The target is a carrier domain-containing protein from Amycolatopsis, or possibly one domain of it.

Target sequence: MIENSERSAREQEFGAVIADLLVKIAADVDIGHLSSDAIVNDEAIRHRDLADLGLGSLDWIKLAVMVANETGFELPDEALTNSGRRTIAGWSDALASASCHRRNWPDQRDRSSEREDAHAG

Starting nanobody, numbered sequentially along the chain: QVQLQESGGGLVQAGGSLRLSCAASGSISSSNFMGWYRQAPGKQRELVAVIRRRFTYYADSVKGRFTISRDNAKNTVYLQMDSLRPEDTAVYYCNAILASGDPEMYWGQGTQVTVSS

All structures and effects on binding are a model's predictions, presumably reasonable but not measured.

In round 1, the binder carrying F55L shows a predicted gain in affinity over the starting design. Leu55, in CDR2, covers the same target residues as Phe55: Asp77, Leu80 and Thr81. The smaller side chain may let its neighbours settle closer, since the binder's Phe33, Tyr57 and Ile97 now reach the target's Leu80, Arg86 and Ile61, respectively. This variant becomes the template, the best design so far, against which the next round is judged.

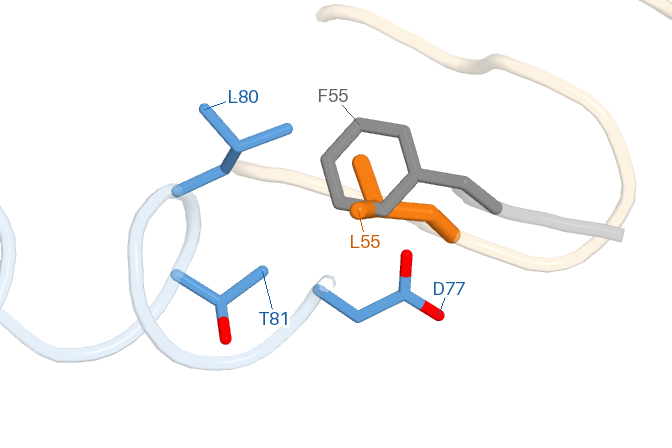
F55L beside the target's Asp77, Leu80 and Thr81, with the old side chain gray, the new one orange and target residues blue. These views use one predicted model apiece and draw its polar contacts as dashes; a bond that most other predictions lack is treated as absent in the text.

Round 2 combines R53P and N95Q, and predicted binding falls sharply. No reliable pose emerges. In the template, Arg53 of CDR2 forms a salt bridge with the target's Glu74, whereas Asn95 of CDR3 only grazes Leu58. Proline removes the charge and constrains the backbone, making it the likelier cause, although the mutations are not separated.

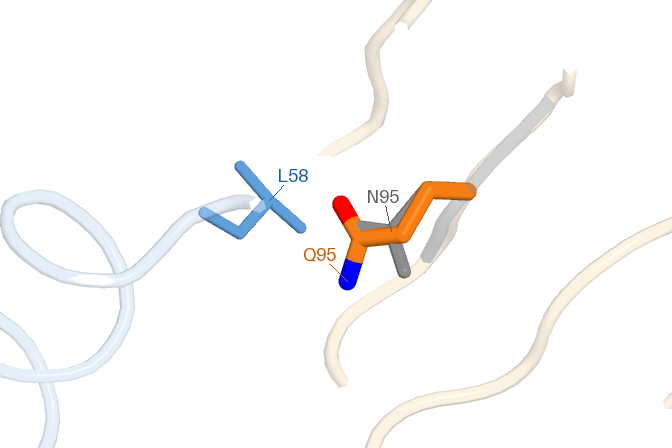
N95Q near the target's Leu58, with the variant laid onto the template's pose.

As a result of N32D, R54S and Y57M in round 3, predicted affinity increases. Position 32 in CDR1 stays out of steady contact, and Ser54 brushes the target's Asp77, where Arg54 had no lasting partner. Met57 keeps the tyrosine's contact with Trp60 but trades Arg86 for Leu80 and Thr81, suggesting that a flexible nonpolar chain suits this patch. Framework Tyr37 also gains a hydrogen bond to the target's Ser57. All three mutations enter the template.

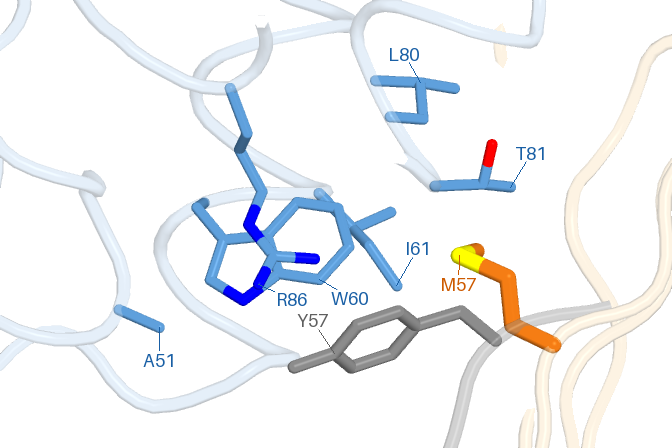
Y57M among the target's Trp60, Ile61, Leu80, Thr81 and Arg86.

Compared with the template, the round 4 binder carrying M57Y and G101S shows a predicted loss of affinity. The restored tyrosine rests on the target's Trp60 but misses Leu80 and Thr81. Ser101 in CDR3, like the glycine, is marginal, skimming Met66 and Asn69. This supports methionine at position 57 without isolating its effect.

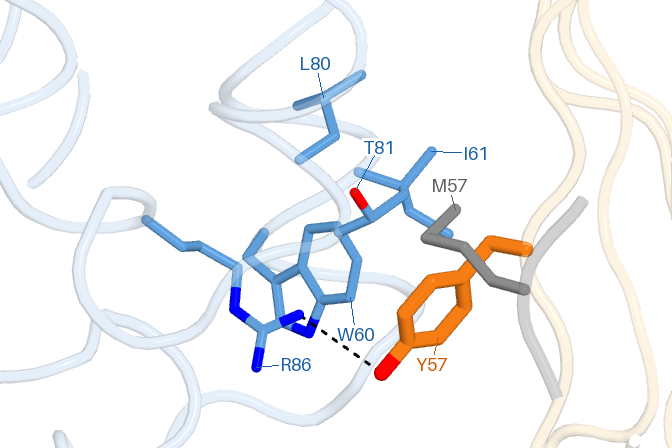
M57Y near the target's Trp60, Leu80 and Thr81.

For R53N and I97N in round 5, the predicted direction of binding is steeply downward. Asn53 loses the salt bridge to the target's Glu74, and in CDR3 the polar Asn97 lies against Val65 where isoleucine met the nonpolar Ile61. The Tyr37 hydrogen bond and the contact of Pro103 with the target's Lys62 also disappear. A new hydrogen bond from the binder's Arg52 to the Leu75 backbone apparently cannot compensate.

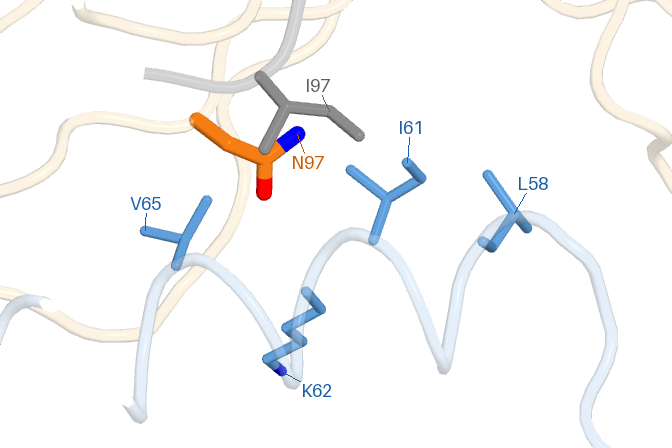
I97N beside the target's Ile61 and Val65.

With F33V in round 6, predicted affinity drops greatly. The Phe33 ring in CDR1 spans the target's Ile61, Val65 and Leu80, and the valine variant has no dependable pose. Valine is also hydrophobic, so the likely problem is its short reach.

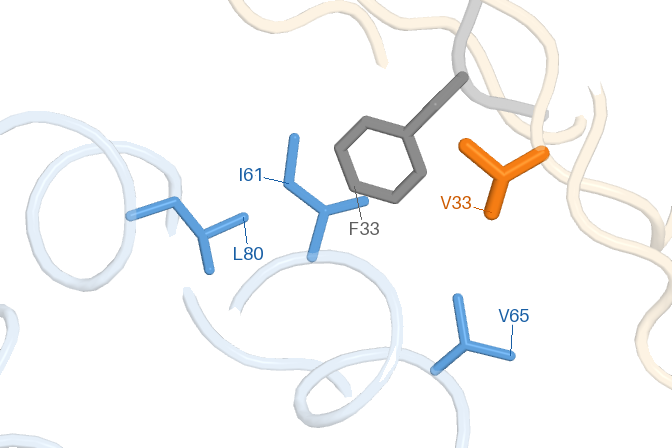
F33V facing the target's Ile61, Val65 and Leu80.

In round 7, the binder carrying L55R shows a large predicted loss of affinity. The model cannot place it with confidence. Leu55 lies against the target's Asp77, which might seem to invite a positive charge, but the position probably needs nonpolar packing on the helix that also carries Leu80.

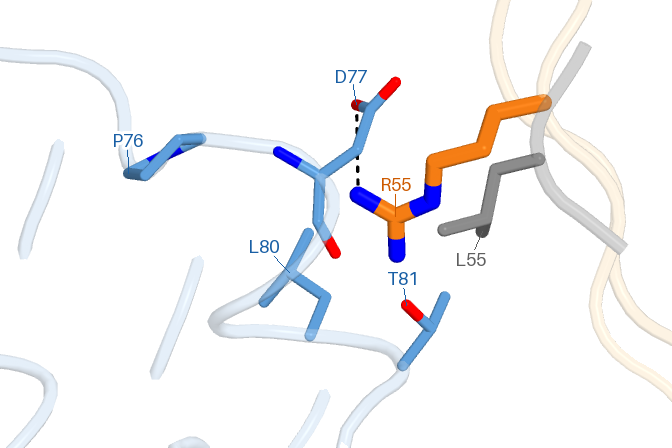
L55R near the target's Pro76, Asp77, Leu80 and Thr81.

Round 8 tests L55K, and predicted binding declines steeply. Again no trustworthy pose replaces the packing of leucine on the target's Asp77. The agreement between lysine and arginine suggests that a long, positively charged chain is unsuitable here.

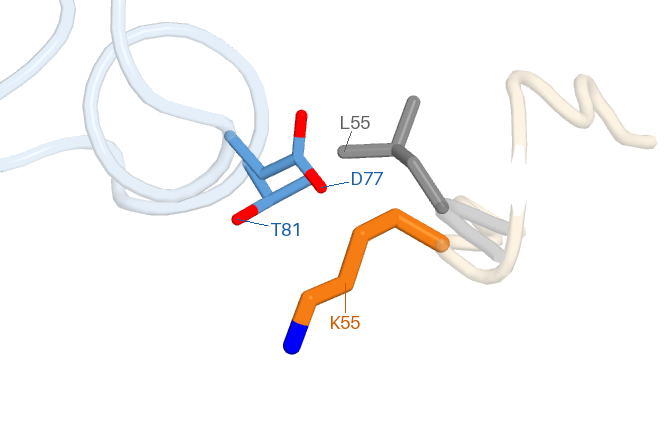
L55K beside the target's Asp77 and Thr81.

As a result of F33G, R53H and L55V in round 9, predicted affinity decreases greatly. The mutations remove the ring covering the target's Ile61, Val65 and Leu80, replace a salt-bridge partner of Glu74 and shorten the side chain on Asp77. The pose becomes uncertain. Given round 6, losing Phe33 could suffice, so little is learned about the other two changes.

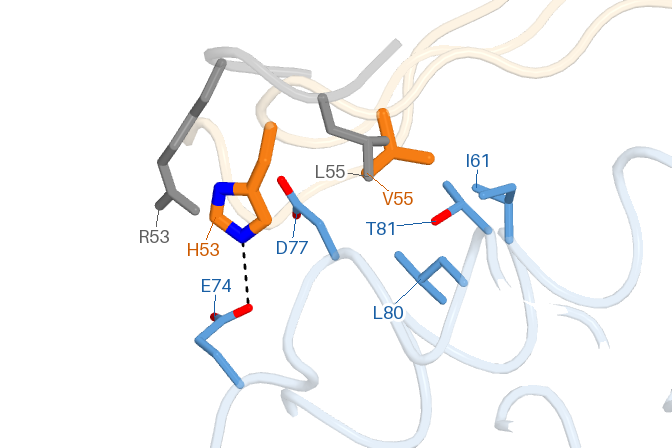
L55V and R53H near the target's Glu74, Asp77, Leu80 and Thr81.

Relative to the template, the round 10 binder carrying T56I and P103G shows a large predicted gain in affinity. Ile56 in CDR2, like the threonine, only grazes the target's Thr81. Pro103 in CDR3 lay against Lys62, Val65 and Met66, whereas glycine just skims the first two. Ser54 gains a hydrogen bond to Asp77, while Leu47 and Met57 lose their packing on the target's Ser57 and Leu80, respectively. These contacts do not explain so large a gain, though glycine may let the loop relax. Both mutations are carried forward.

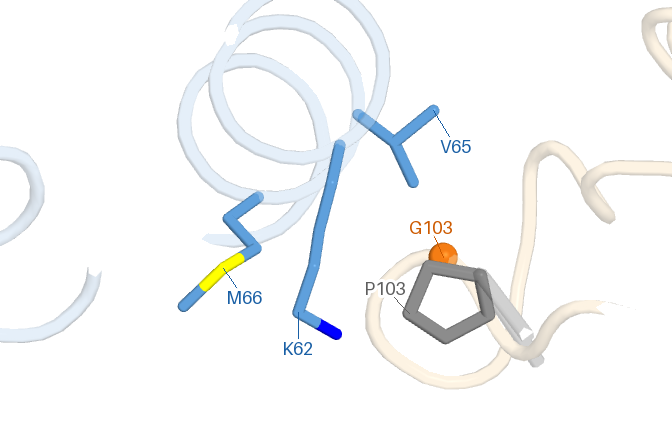
P103G opposite the target's Lys62, Val65 and Met66.

Round 11 pairs I97L with S100N, and predicted binding turns sharply downward. Leu97 keeps the target's Ile61 and adds Val65, while Asn100 remains peripheral near Asn69. Leu47 regains its contact with the target's Ser57, but the hydrogen bonds of Tyr37 to Ser57 and of Ser54 to Asp77 are lost. The added packing may come at the cost of alignment elsewhere.

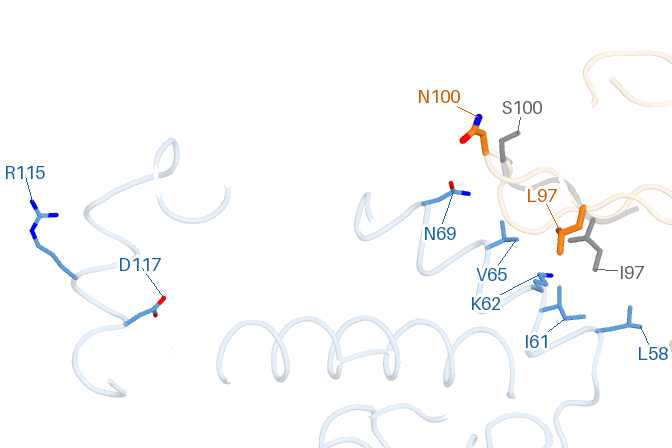
I97L and S100N near the target's Ile61, Val65 and Asn69.

Following L98S and D102N in round 12, predicted affinity roughly holds. Either residue at position 98 merely brushes the target's Val65. Asn102 replaces the aspartate's glancing contacts with packing on Met66 and a hydrogen bond to Asn69, perhaps too exposed to add much. The template is unchanged.

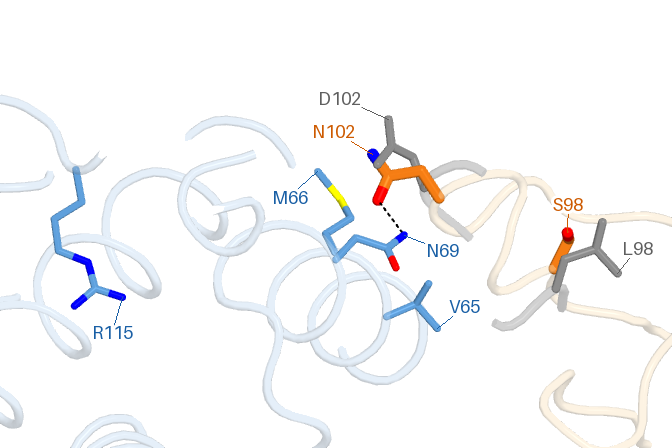
D102N and L98S near the target's Val65, Met66 and Asn69.

In round 13, the binder carrying D102E and M105V shows essentially no predicted change in affinity. The longer Glu102 settles on the target's Met66, while the shorter Val105 gives up most of the methionine's contact with Leu58. The effects may cancel, or both may be small, and neither mutation is kept.

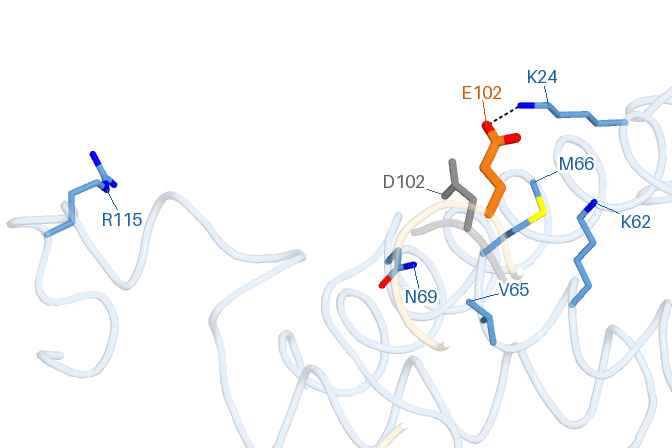
D102E near the target's Lys62, Val65 and Met66.

For R52K, S54R and A99L in round 14, predicted binding falls steeply. Arg52 forms salt bridges with both Glu74 and Asp77 of the target, but lysine retains only Glu74, and Arg54 loses the serine's hydrogen bond to Asp77. Leu99 keeps its backbone hydrogen bond to Asn69 and adds packing on Val65. The pose shifts, bringing Leu47 onto the target's Ser57 and Asp102 into a hydrogen bond with Asn69. The weakened hold on Asp77 plausibly outweighs these additions.

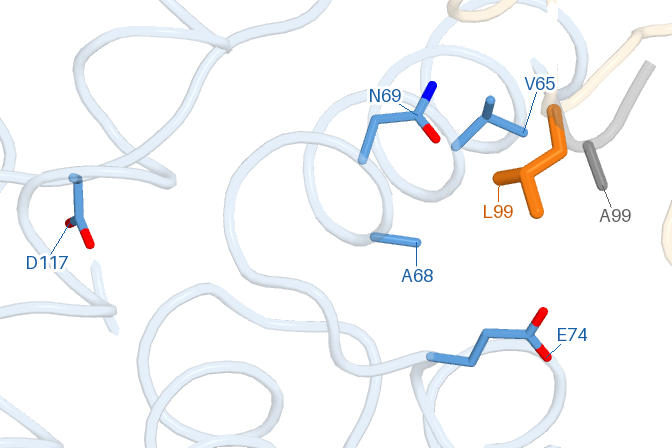
A99L near the target's Val65, Ala68, Asn69 and Glu74.

With A99N, S100Y and M105Y in round 15, predicted affinity stays about level. Asn99 bonds to the target's Glu74 in place of Asn69, while Arg53 loses its salt bridge there. Tyr100 only grazes Val65. Tyr105 maintains packing on Leu58, but framework Tyr37 and Trp107 lose theirs, with Tyr37 bonding to that residue's backbone instead. Contacts seem to be exchanged without net benefit, and the template stands.

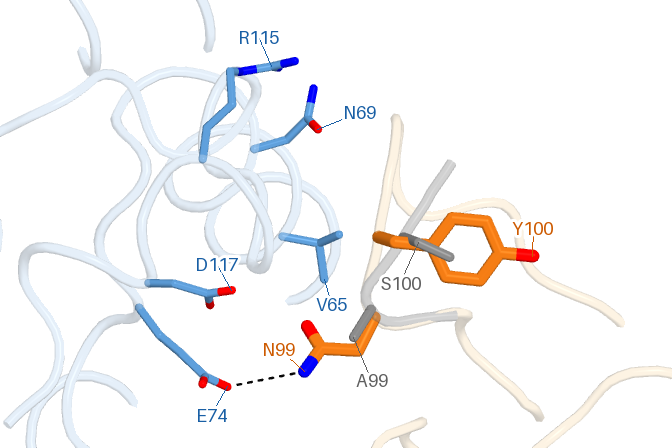
A99N and S100Y near the target's Val65, Asn69 and Glu74.

Against the template, the round 16 binder carrying M57R and G101N shows a large predicted loss of affinity. No credible pose is found. Met57 lies on the target's Trp60, Ile61 and Thr81, a largely nonpolar surface likely to disfavor a charge. Gly101 hardly meets Asn69, but a backbone effect there cannot be excluded, since both rounds that replace it fare worse.

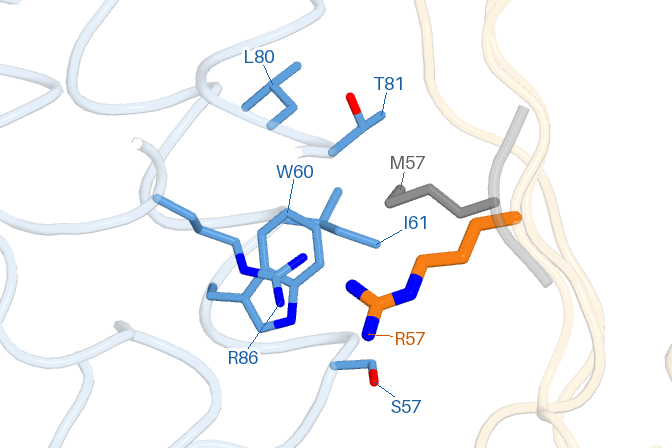
M57R among the target's Trp60, Ile61, Thr81 and Arg86.

Round 17 introduces I97V and G103K, and predicted binding drops sharply. The pose is again unresolved. Valine shortens the side chain resting on the target's Ile61, while lysine adds bulk and positive charge near the target's Lys62 and Val65. Either could be responsible.

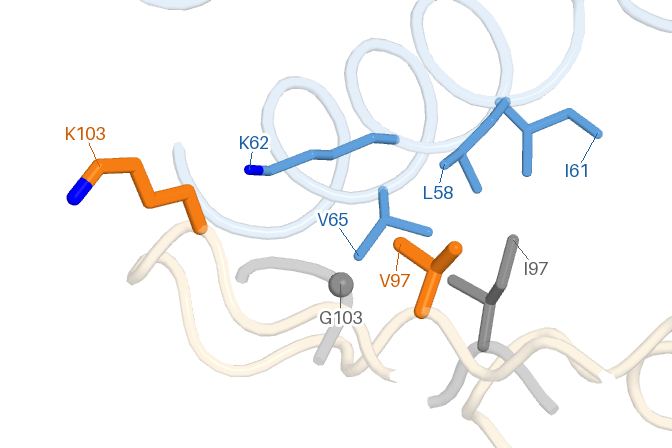
I97V and G103K near the target's Ile61, Lys62 and Val65.

The best design overall is that of round 10, carrying N32D, R54S, F55L, T56I, Y57M and P103G. Its interface is modelled with confidence, and it is predicted to bind far better than the starting nanobody.

Final sequence: QVQLQESGGGLVQAGGSLRLSCAASGSISSSDFMGWYRQAPGKQRELVAVIRRSLIMYADSVKGRFTISRDNAKNTVYLQMDSLRPEDTAVYYCNAILASGDGEMYWGQGTQVTVSS

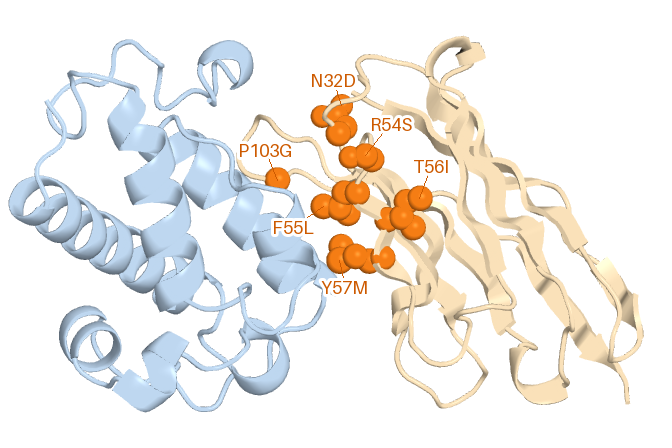
The final complex, with the target pale blue, the binder pale orange and side chains that differ from the start as orange spheres.

The predictions favor a binder that covers the target's nonpolar helical surface and engages the acidic residues beside it. Phe33 supplies a large ring across Ile61, Val65 and Leu80, supported on Ile61 by Val50 and Ile97. Leucine at position 55 and methionine at 57 provide nonpolar packing from Asp77, Leu80 and Thr81 to Trp60, while Tyr37, Met105 and Trp107 cover Leu58. The favored polar contacts are Arg52 with Glu74 and Asp77, Arg53 with Glu74, the small Ser54 with Asp77, Tyr37 with the target's Ser57, and the Ala99 backbone with Asn69. Glycines at 101 and 103 and isoleucine at 56 belong to the best design, though their individual contributions are unresolved.

The clearest changes to avoid are shrinking Phe33 and placing a positive charge at position 55. Replacing Arg52, Arg53, Met57 or Ile97 is also disfavored, but only on evidence from combined mutations. Positions 98, 102 and 105 appear more tolerant, and extra contacts in that part of CDR3 bring no predicted gain in affinity.